The target is an SGNH hydrolase-type esterase domain-containing protein from Paenibacillus, or possibly one domain of it.

Target sequence: MLKLRVLDQLQRGERAFIVCIGDSITEQNYHLKGKLNYVGLLAERLMERYNRKSYVFNVGKSGDTSQGILDRLDEDALRFGADLITVMIGINDSVQGEAGIAPFKRNLEQIITRVMASGSEVLLLTQNALDYNIHEQAVLARTAYPEYAAAVQEVAAATDTPLCDIYSHWREYVQGSTNSHLMLMHDSIHPGAQGHAFIAGQIYHYLNIMPSAEELERSPHD

Starting binder sequence: NELEKLSSDELAFLIIFLWVQIEAAKEAKEDSSGLIAFYKKLTKILAKAYEKVMEKEKKREEEKQ

Modelled complex:
Amino acid sequence: MLKLRVLDQLQRGERAFIVCIGDSITEQNYHLKGKLNYVGLLAERLMERYNRKSYVFNVGKSGDTSQGILDRLDEDALRFGADLITVMIGINDSVQGEAGIAPFKRNLEQIITRVMASGSEVLLLTQNALDYNIHEQAVLARTAYPEYAAAVQEVAAATDTPLCDIYSHWREYVQGSTNSHLMLMHDSIHPGAQGHAFIAGQIYHYLNIMPSAEELERSPHD
Amino acid sequence: NELEKLSSDELAFLIIFLWVQIEAAKEAKEDSSGLIAFYKKLTKILAKAYEKVMEKEKKREEEKQ
Repeated sequence: MLKLRVLDQLQRGERAFIVCIGDSITEQNYHLKGKLNYVGLLAERLMERYNRKSYVFNVGKSGDTSQGILDRLDEDALRFGADLITVMIGINDSVQGEAGIAPFKRNLEQIITRVMASGSEVLLLTQNALDYNIHEQAVLARTAYPEYAAAVQEVAAATDTPLCDIYSHWREYVQGSTNSHLMLMHDSIHPGAQGHAFIAGQIYHYLNIMPSAEELERSPHD
Repeated sequence: NELEKLSSDELAFLIIFLWVQIEAAKEAKEDSSGLIAFYKKLTKILAKAYEKVMEKEKKREEEKQ
């Protein structure tokens, strides 16, 4: 199990600061109609688990790409001195098709290098899968997206960077069923409340912070 | 029993799947107690699997010294 310094800090009762950067899937926006997205769920779980010692900043930006993250990385992430920066990106980059894969990989490598040089750890996240049986323009514009998800996996492996691989686990969860996929979605691109819960659950498992059964019995979601 | 034959990856899938279903049931104000009981069983099995892996890694490190 990969060990992040930020978890050791929290276990010792020290404050920890986490920045989550990404696109519309990371941005807390109207798609969830006021319910917490995966960043909010992560913040809530860390607060419960570690006695309110964590601070989680959401700097998701709708429509963003890996180049957009690079352009704003100093202002929106690096200047805060975070212990951990999480990066979830690629679904919008994929509109560039096969030709955009190499630039996308170079952008990811730059993001990792700059985050590590700033003293922060980095955690890469793949994003939810798409279902190509859904014949909507947003999905049809992103037929190369599986190769972008693979590019995140490849960059993580090549740079020895921690990766929580939501894309692969999403595909395993739905097993090619469009109905199962749609239960997780708000629209053809963006996860809904259950999809964000699935994303958060993958991160909780990766970080070894899944709720105990006793916590679930006491935690009214009403 | 048969659940202990599952890999740690398979157990993790089921645990996350159950957690999502538990949260959905709570949102719908439906009974989740049976799901939570099953979740408890799986997390206990996964914890035992991790303990075995950690014991093997510790023993392997000791043999290298």

All structures and binding effects described here come from computation, not measurement.

For this binder, F to Y at position 13 with Y to E at position 39 is predicted to hinder binding severely. In the template (the best design so far), F13 lies against target E172, while Y39 covers target M210, A213 and L216 and hydrogen-bonds to the P211 backbone. The mutant cannot be placed reliably, perhaps because a charged glutamate suits that nonpolar patch poorly.

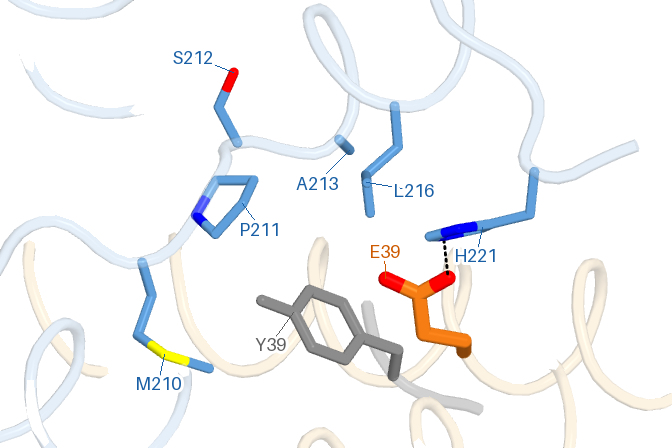
Y to E at binder position 39 near target M210, A213 and L216, with the old side chain gray, the new one orange and target residues blue. Here and below, any dashes link polar atoms that lie close in one sampled model; the discussion ignores those that don't recur across predictions.

The next mutant, F to I at position 13 with Y to W at position 39, is predicted to bind more weakly than the template. Binder I13 reaches target H169, E172 and Y173. W39 keeps target A213 and L216 but loses M210 and the backbone hydrogen bond, suggesting that a larger ring cannot simply replace tyrosine.

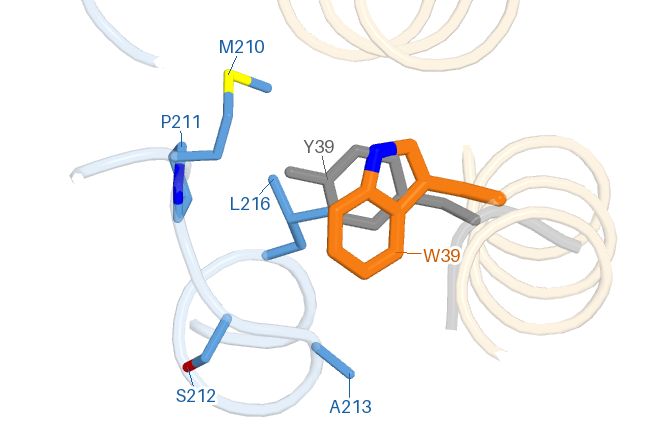
Y to W at binder position 39, with target M210, P211, A213 and L216.

Set against the template, F to W at position 17 with V to S at position 20 gives weaker computed binding. Either ring at binder position 17 meets target Y173, but the small, polar S20 gives up valine's packing against target A197 and F198. That lost nonpolar contact is the likelier cause.

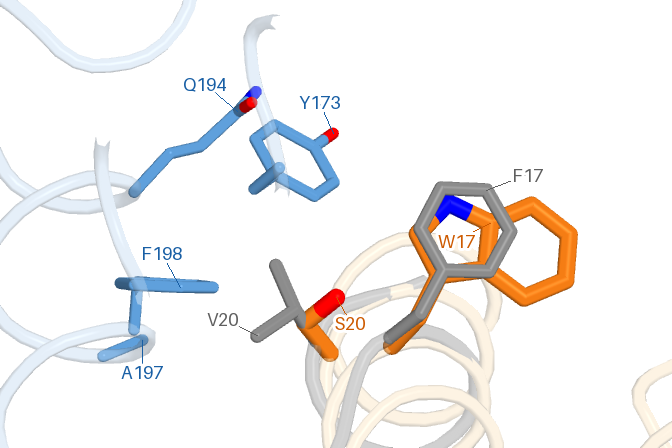
F to W at binder position 17 and V to S at 20, with target Y173, A197 and F198.

The prediction for I to Q at position 36 with L to R at position 46 is a loss. Binder I36 rests on target A213, L216 and E217, whereas the polar Q36 only grazes the latter two, which probably matters. Position 46 stays peripheral with either side chain.

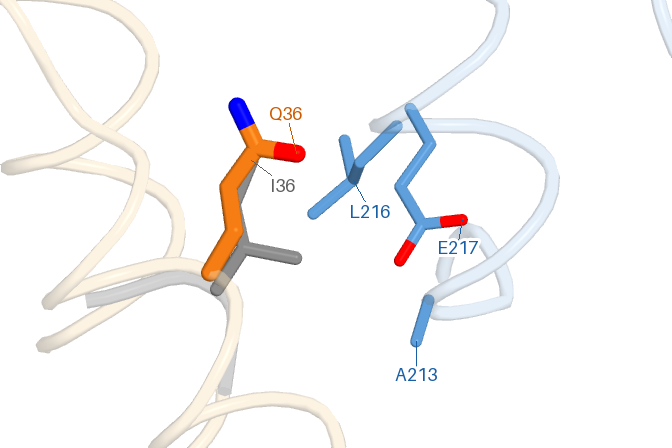
I to Q at binder position 36, with target A213, L216 and E217.

With I to N at position 16 and K to N at position 29, the binder's modelled hold loosens. Binder I16, in the first helix, nestles among target F198, G201, Q202, H205 and M210. N16 retains only F198 and G201, and a new hydrogen bond to the G201 backbone apparently fails to compensate. Binder loop residue 29 had little contact to lose.

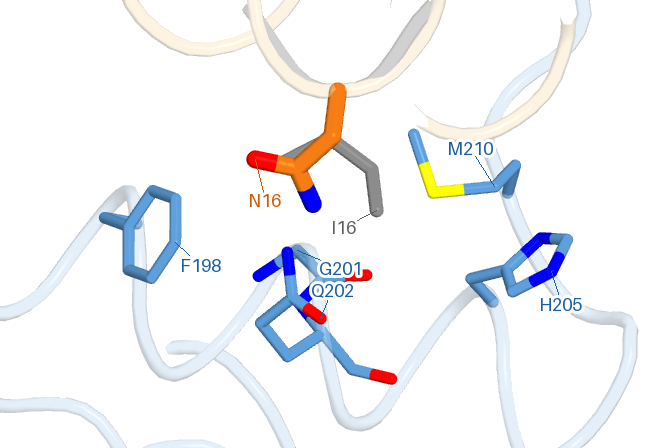
I to N at binder position 16, with target F198, G201, Q202, H205 and M210.

Following I to N at position 16 and K to H at position 26, the target is expected to be bound far worse than by the template. Binder N16 now touches only target G201. H26 stays against target H221 but loses lysine's hydrogen bonds to the L216 and S219 backbone, which may compound the poorer packing.

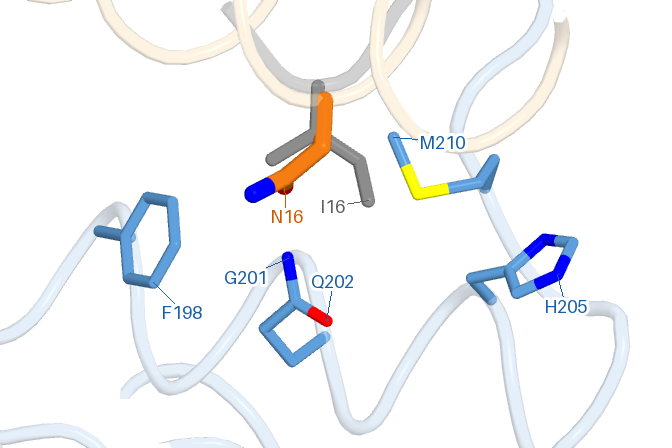
I to N at binder position 16, with target G201 and the surrounding F198, Q202, H205 and M210.

For this binder, I to D at position 16 with F to D at position 17 greatly hinders predicted binding. No dependable bound arrangement emerges. The original side chains cover target F198, M210 and Y173, and burying adjacent negative charges there would probably be costly.

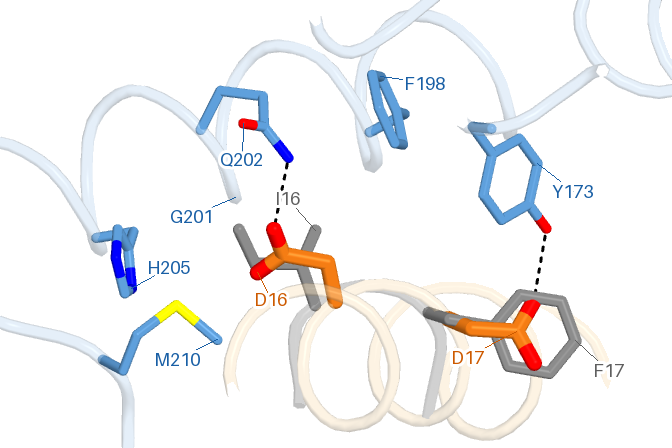
I to D at binder position 16 and F to D at 17, with target Y173, F198 and M210.

A mutant carrying A to T at position 12 and K to Y at position 26 binds more weakly than the template in the model. Binder T12 still meets target H205. Y26, like histidine before it, touches target H221 without lysine's backbone hydrogen bonds, and binder W19 and V20 lose some packing. Either mutation could be responsible.

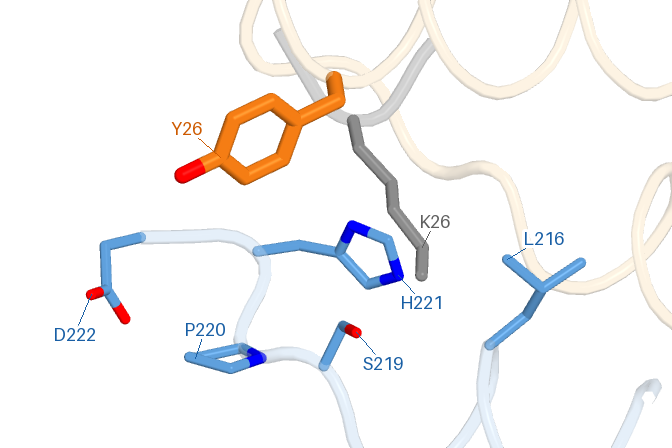
K to Y at binder position 26, with target L216, S219 and H221.

Compared with the template, Y to H at position 39 with Y to L at position 50 is predicted to bind much more weakly. The mutant finds no reliable placement. Binder Y50 only brushes target H205, so suspicion falls on position 39, where the shorter histidine may be unable to both cover target M210 and bond to P211.

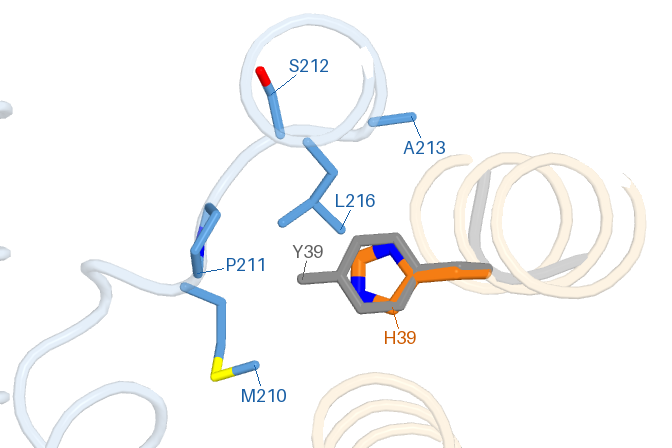
Y to H at binder position 39, superimposed on the template, with target M210, P211, A213 and L216.

The computed result for F to H at position 13 with K to A at position 40 is essentially no change. Binder H13 hydrogen-bonds to target H169 and E172, while A40 forfeits lysine's salt bridge to target E214. The effects may cancel, or both may be small. The template stands.

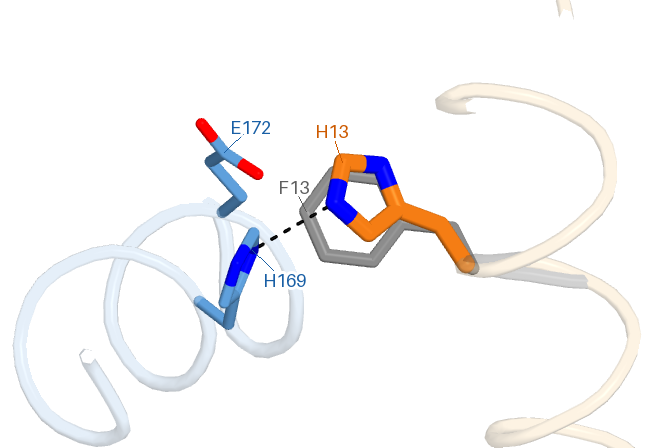
F to H at binder position 13, with target H169 and E172.

With W to F at position 19 and K to R at position 40, the predicted hold tightens. Binder F19 meets the same target residues as tryptophan (A197, G201, Y204, M210, P211 and L216), so a smaller ring seems sufficient. R40, on the second helix, keeps the salt bridge to target E214 and adds one to E217, plausibly through its broader charged group. Neither mutation is tested alone, and both enter the template.

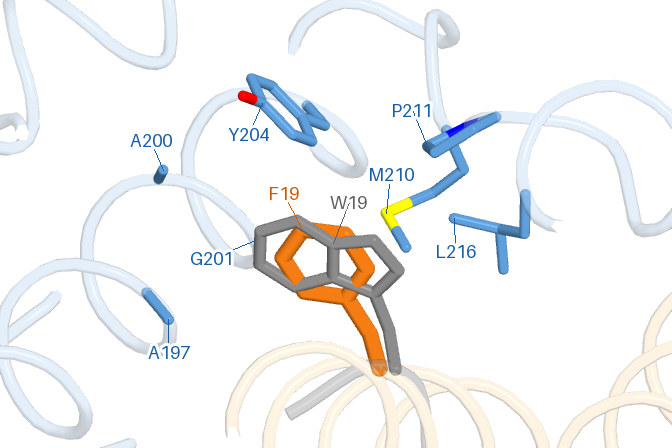
W to F at binder position 19, with target A197, G201, Y204, M210, P211 and L216.

Following F to Q at position 13 and F to N at position 17, the target is expected to be bound about as well as before. Both phenylalanines lie against target Y173 in this template. Binder N17 preserves that contact, and Q13 hydrogen-bonds to target H169 and Q202. This edge of the site apparently accepts neutral polar groups, but the mutations are not retained.

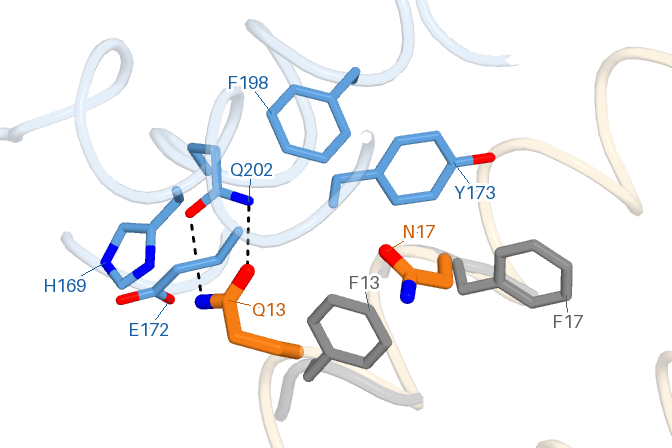
F to Q at binder position 13 and F to N at 17, with target H169, Y173 and Q202.

For this binder, I to S at position 16 with Y to L at position 39 is predicted to hinder binding badly, and the model settles on no trustworthy complex. Serine has little bulk to set against target F198 and G201, and leucine cannot hydrogen-bond to target P211. Both helices probably lose an anchor.

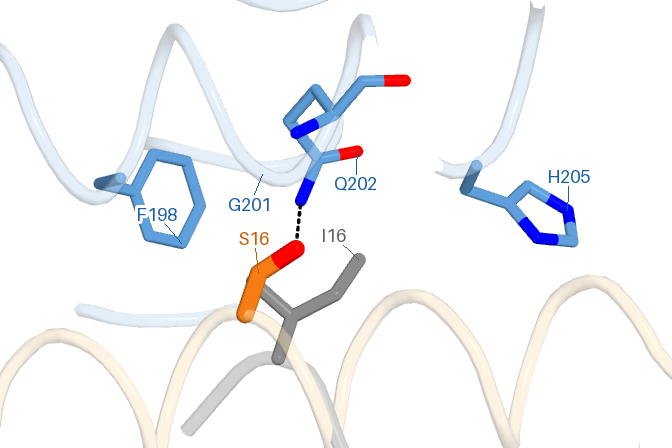
I to S at binder position 16, with target F198, G201, Q202 and H205.

The mutant with T to I at position 43 and K to E at position 58 is computed to bind far more strongly than the template. Neither original residue holds a steady contact. Now binder E58 hydrogen-bonds to target N208, and I43 grazes target L216. The whole binder also shifts: its D9 bonds to target H205 and its I15 and I16 reach M210, while its F19 leaves A197 and L216. The gain may owe more to this repositioning than to either new contact. Both mutations are carried forward.

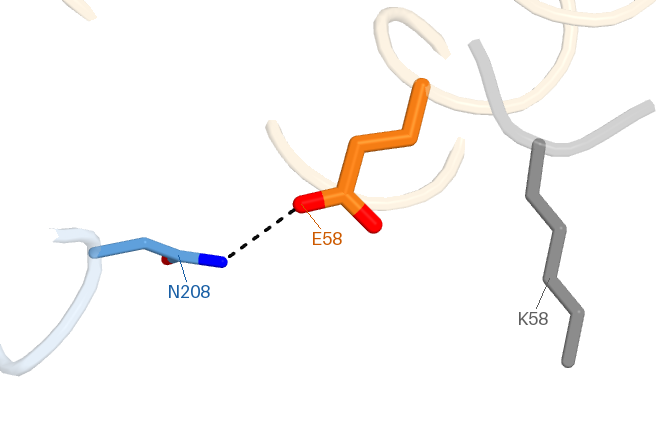
K to E at binder position 58 beside target N208, with the earlier binder superimposed.

Against this template, A to H at position 12 with E to W at position 61 gives much weaker predicted binding. Binder H12 touches target M210 as well as H205, but binder I16 and F19 both lose M210, suggesting that the added bulk displaces them. W61 makes no lasting contact, where glutamate only skimmed target M1.

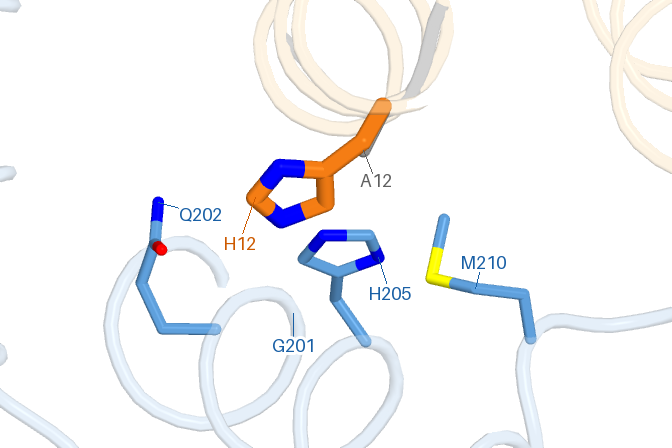
A to H at binder position 12, with target G201, Q202, H205 and M210.

The prediction for A to L at position 12 with E to I at position 27 is a large loss. Binder I27 touches target K35 but cannot form glutamate's salt bridge to it or its hydrogen bond to target Q194. L12 stays on target H205, yet binder D9 loses its bond there and I16 loses target Q202 and M210. Crowding and lost polar bonds may both contribute.

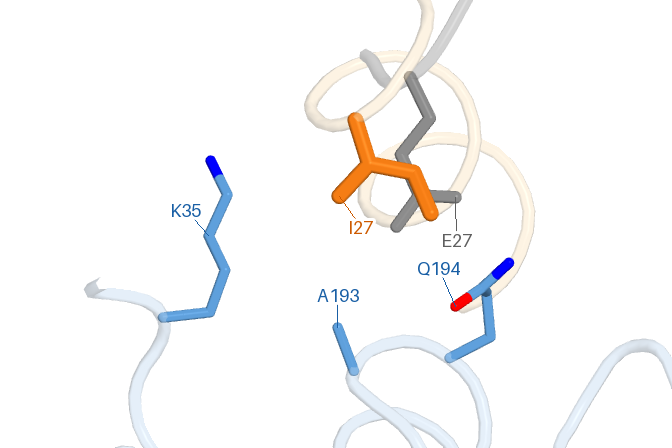
E to I at binder position 27, with target K35, A193 and Q194.

The best design overall carries W to F at position 19, K to R at 40, T to I at 43 and K to E at 58. It is predicted to bind far better than the starting binder, with a confidently modelled interface.

Final binder sequence: NELEKLSSDELAFLIIFLFVQIEAAKEAKEDSSGLIAFYRKLIKILAKAYEKVMEKEEKREEEKQ

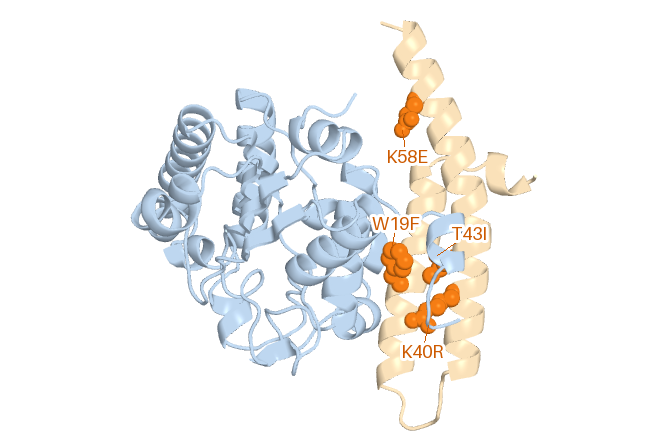
The final complex, with the target pale blue, the binder pale orange and the mutated side chains as orange spheres.

Although every mutation was tested in a pair, the predictions consistently favor a nonpolar core on the binder's first helix: I16, F19 and V20 against target F198, G201, Y204 and M210. They favor a small alanine at binder position 12 beside target H205, and acidic residues around the core, with binder D9, E27 and E58 facing target H205, K35 and N208 respectively. Binder positions 13 and 17 can accept neutral polar side chains.

Before the binder shifts, the predictions also favor its K26, I36 and Y39. Afterward, its second helix engages farther along, with K44 against target L216, E217 and D222, Y50 against H205 and M210, and M54 against N208. The changes to avoid, on these predictions, are polar or charged residues at binder position 16, serine at 20, added bulk at 12, loss of the charge at 27 and, at least in the original arrangement, replacement of Y39.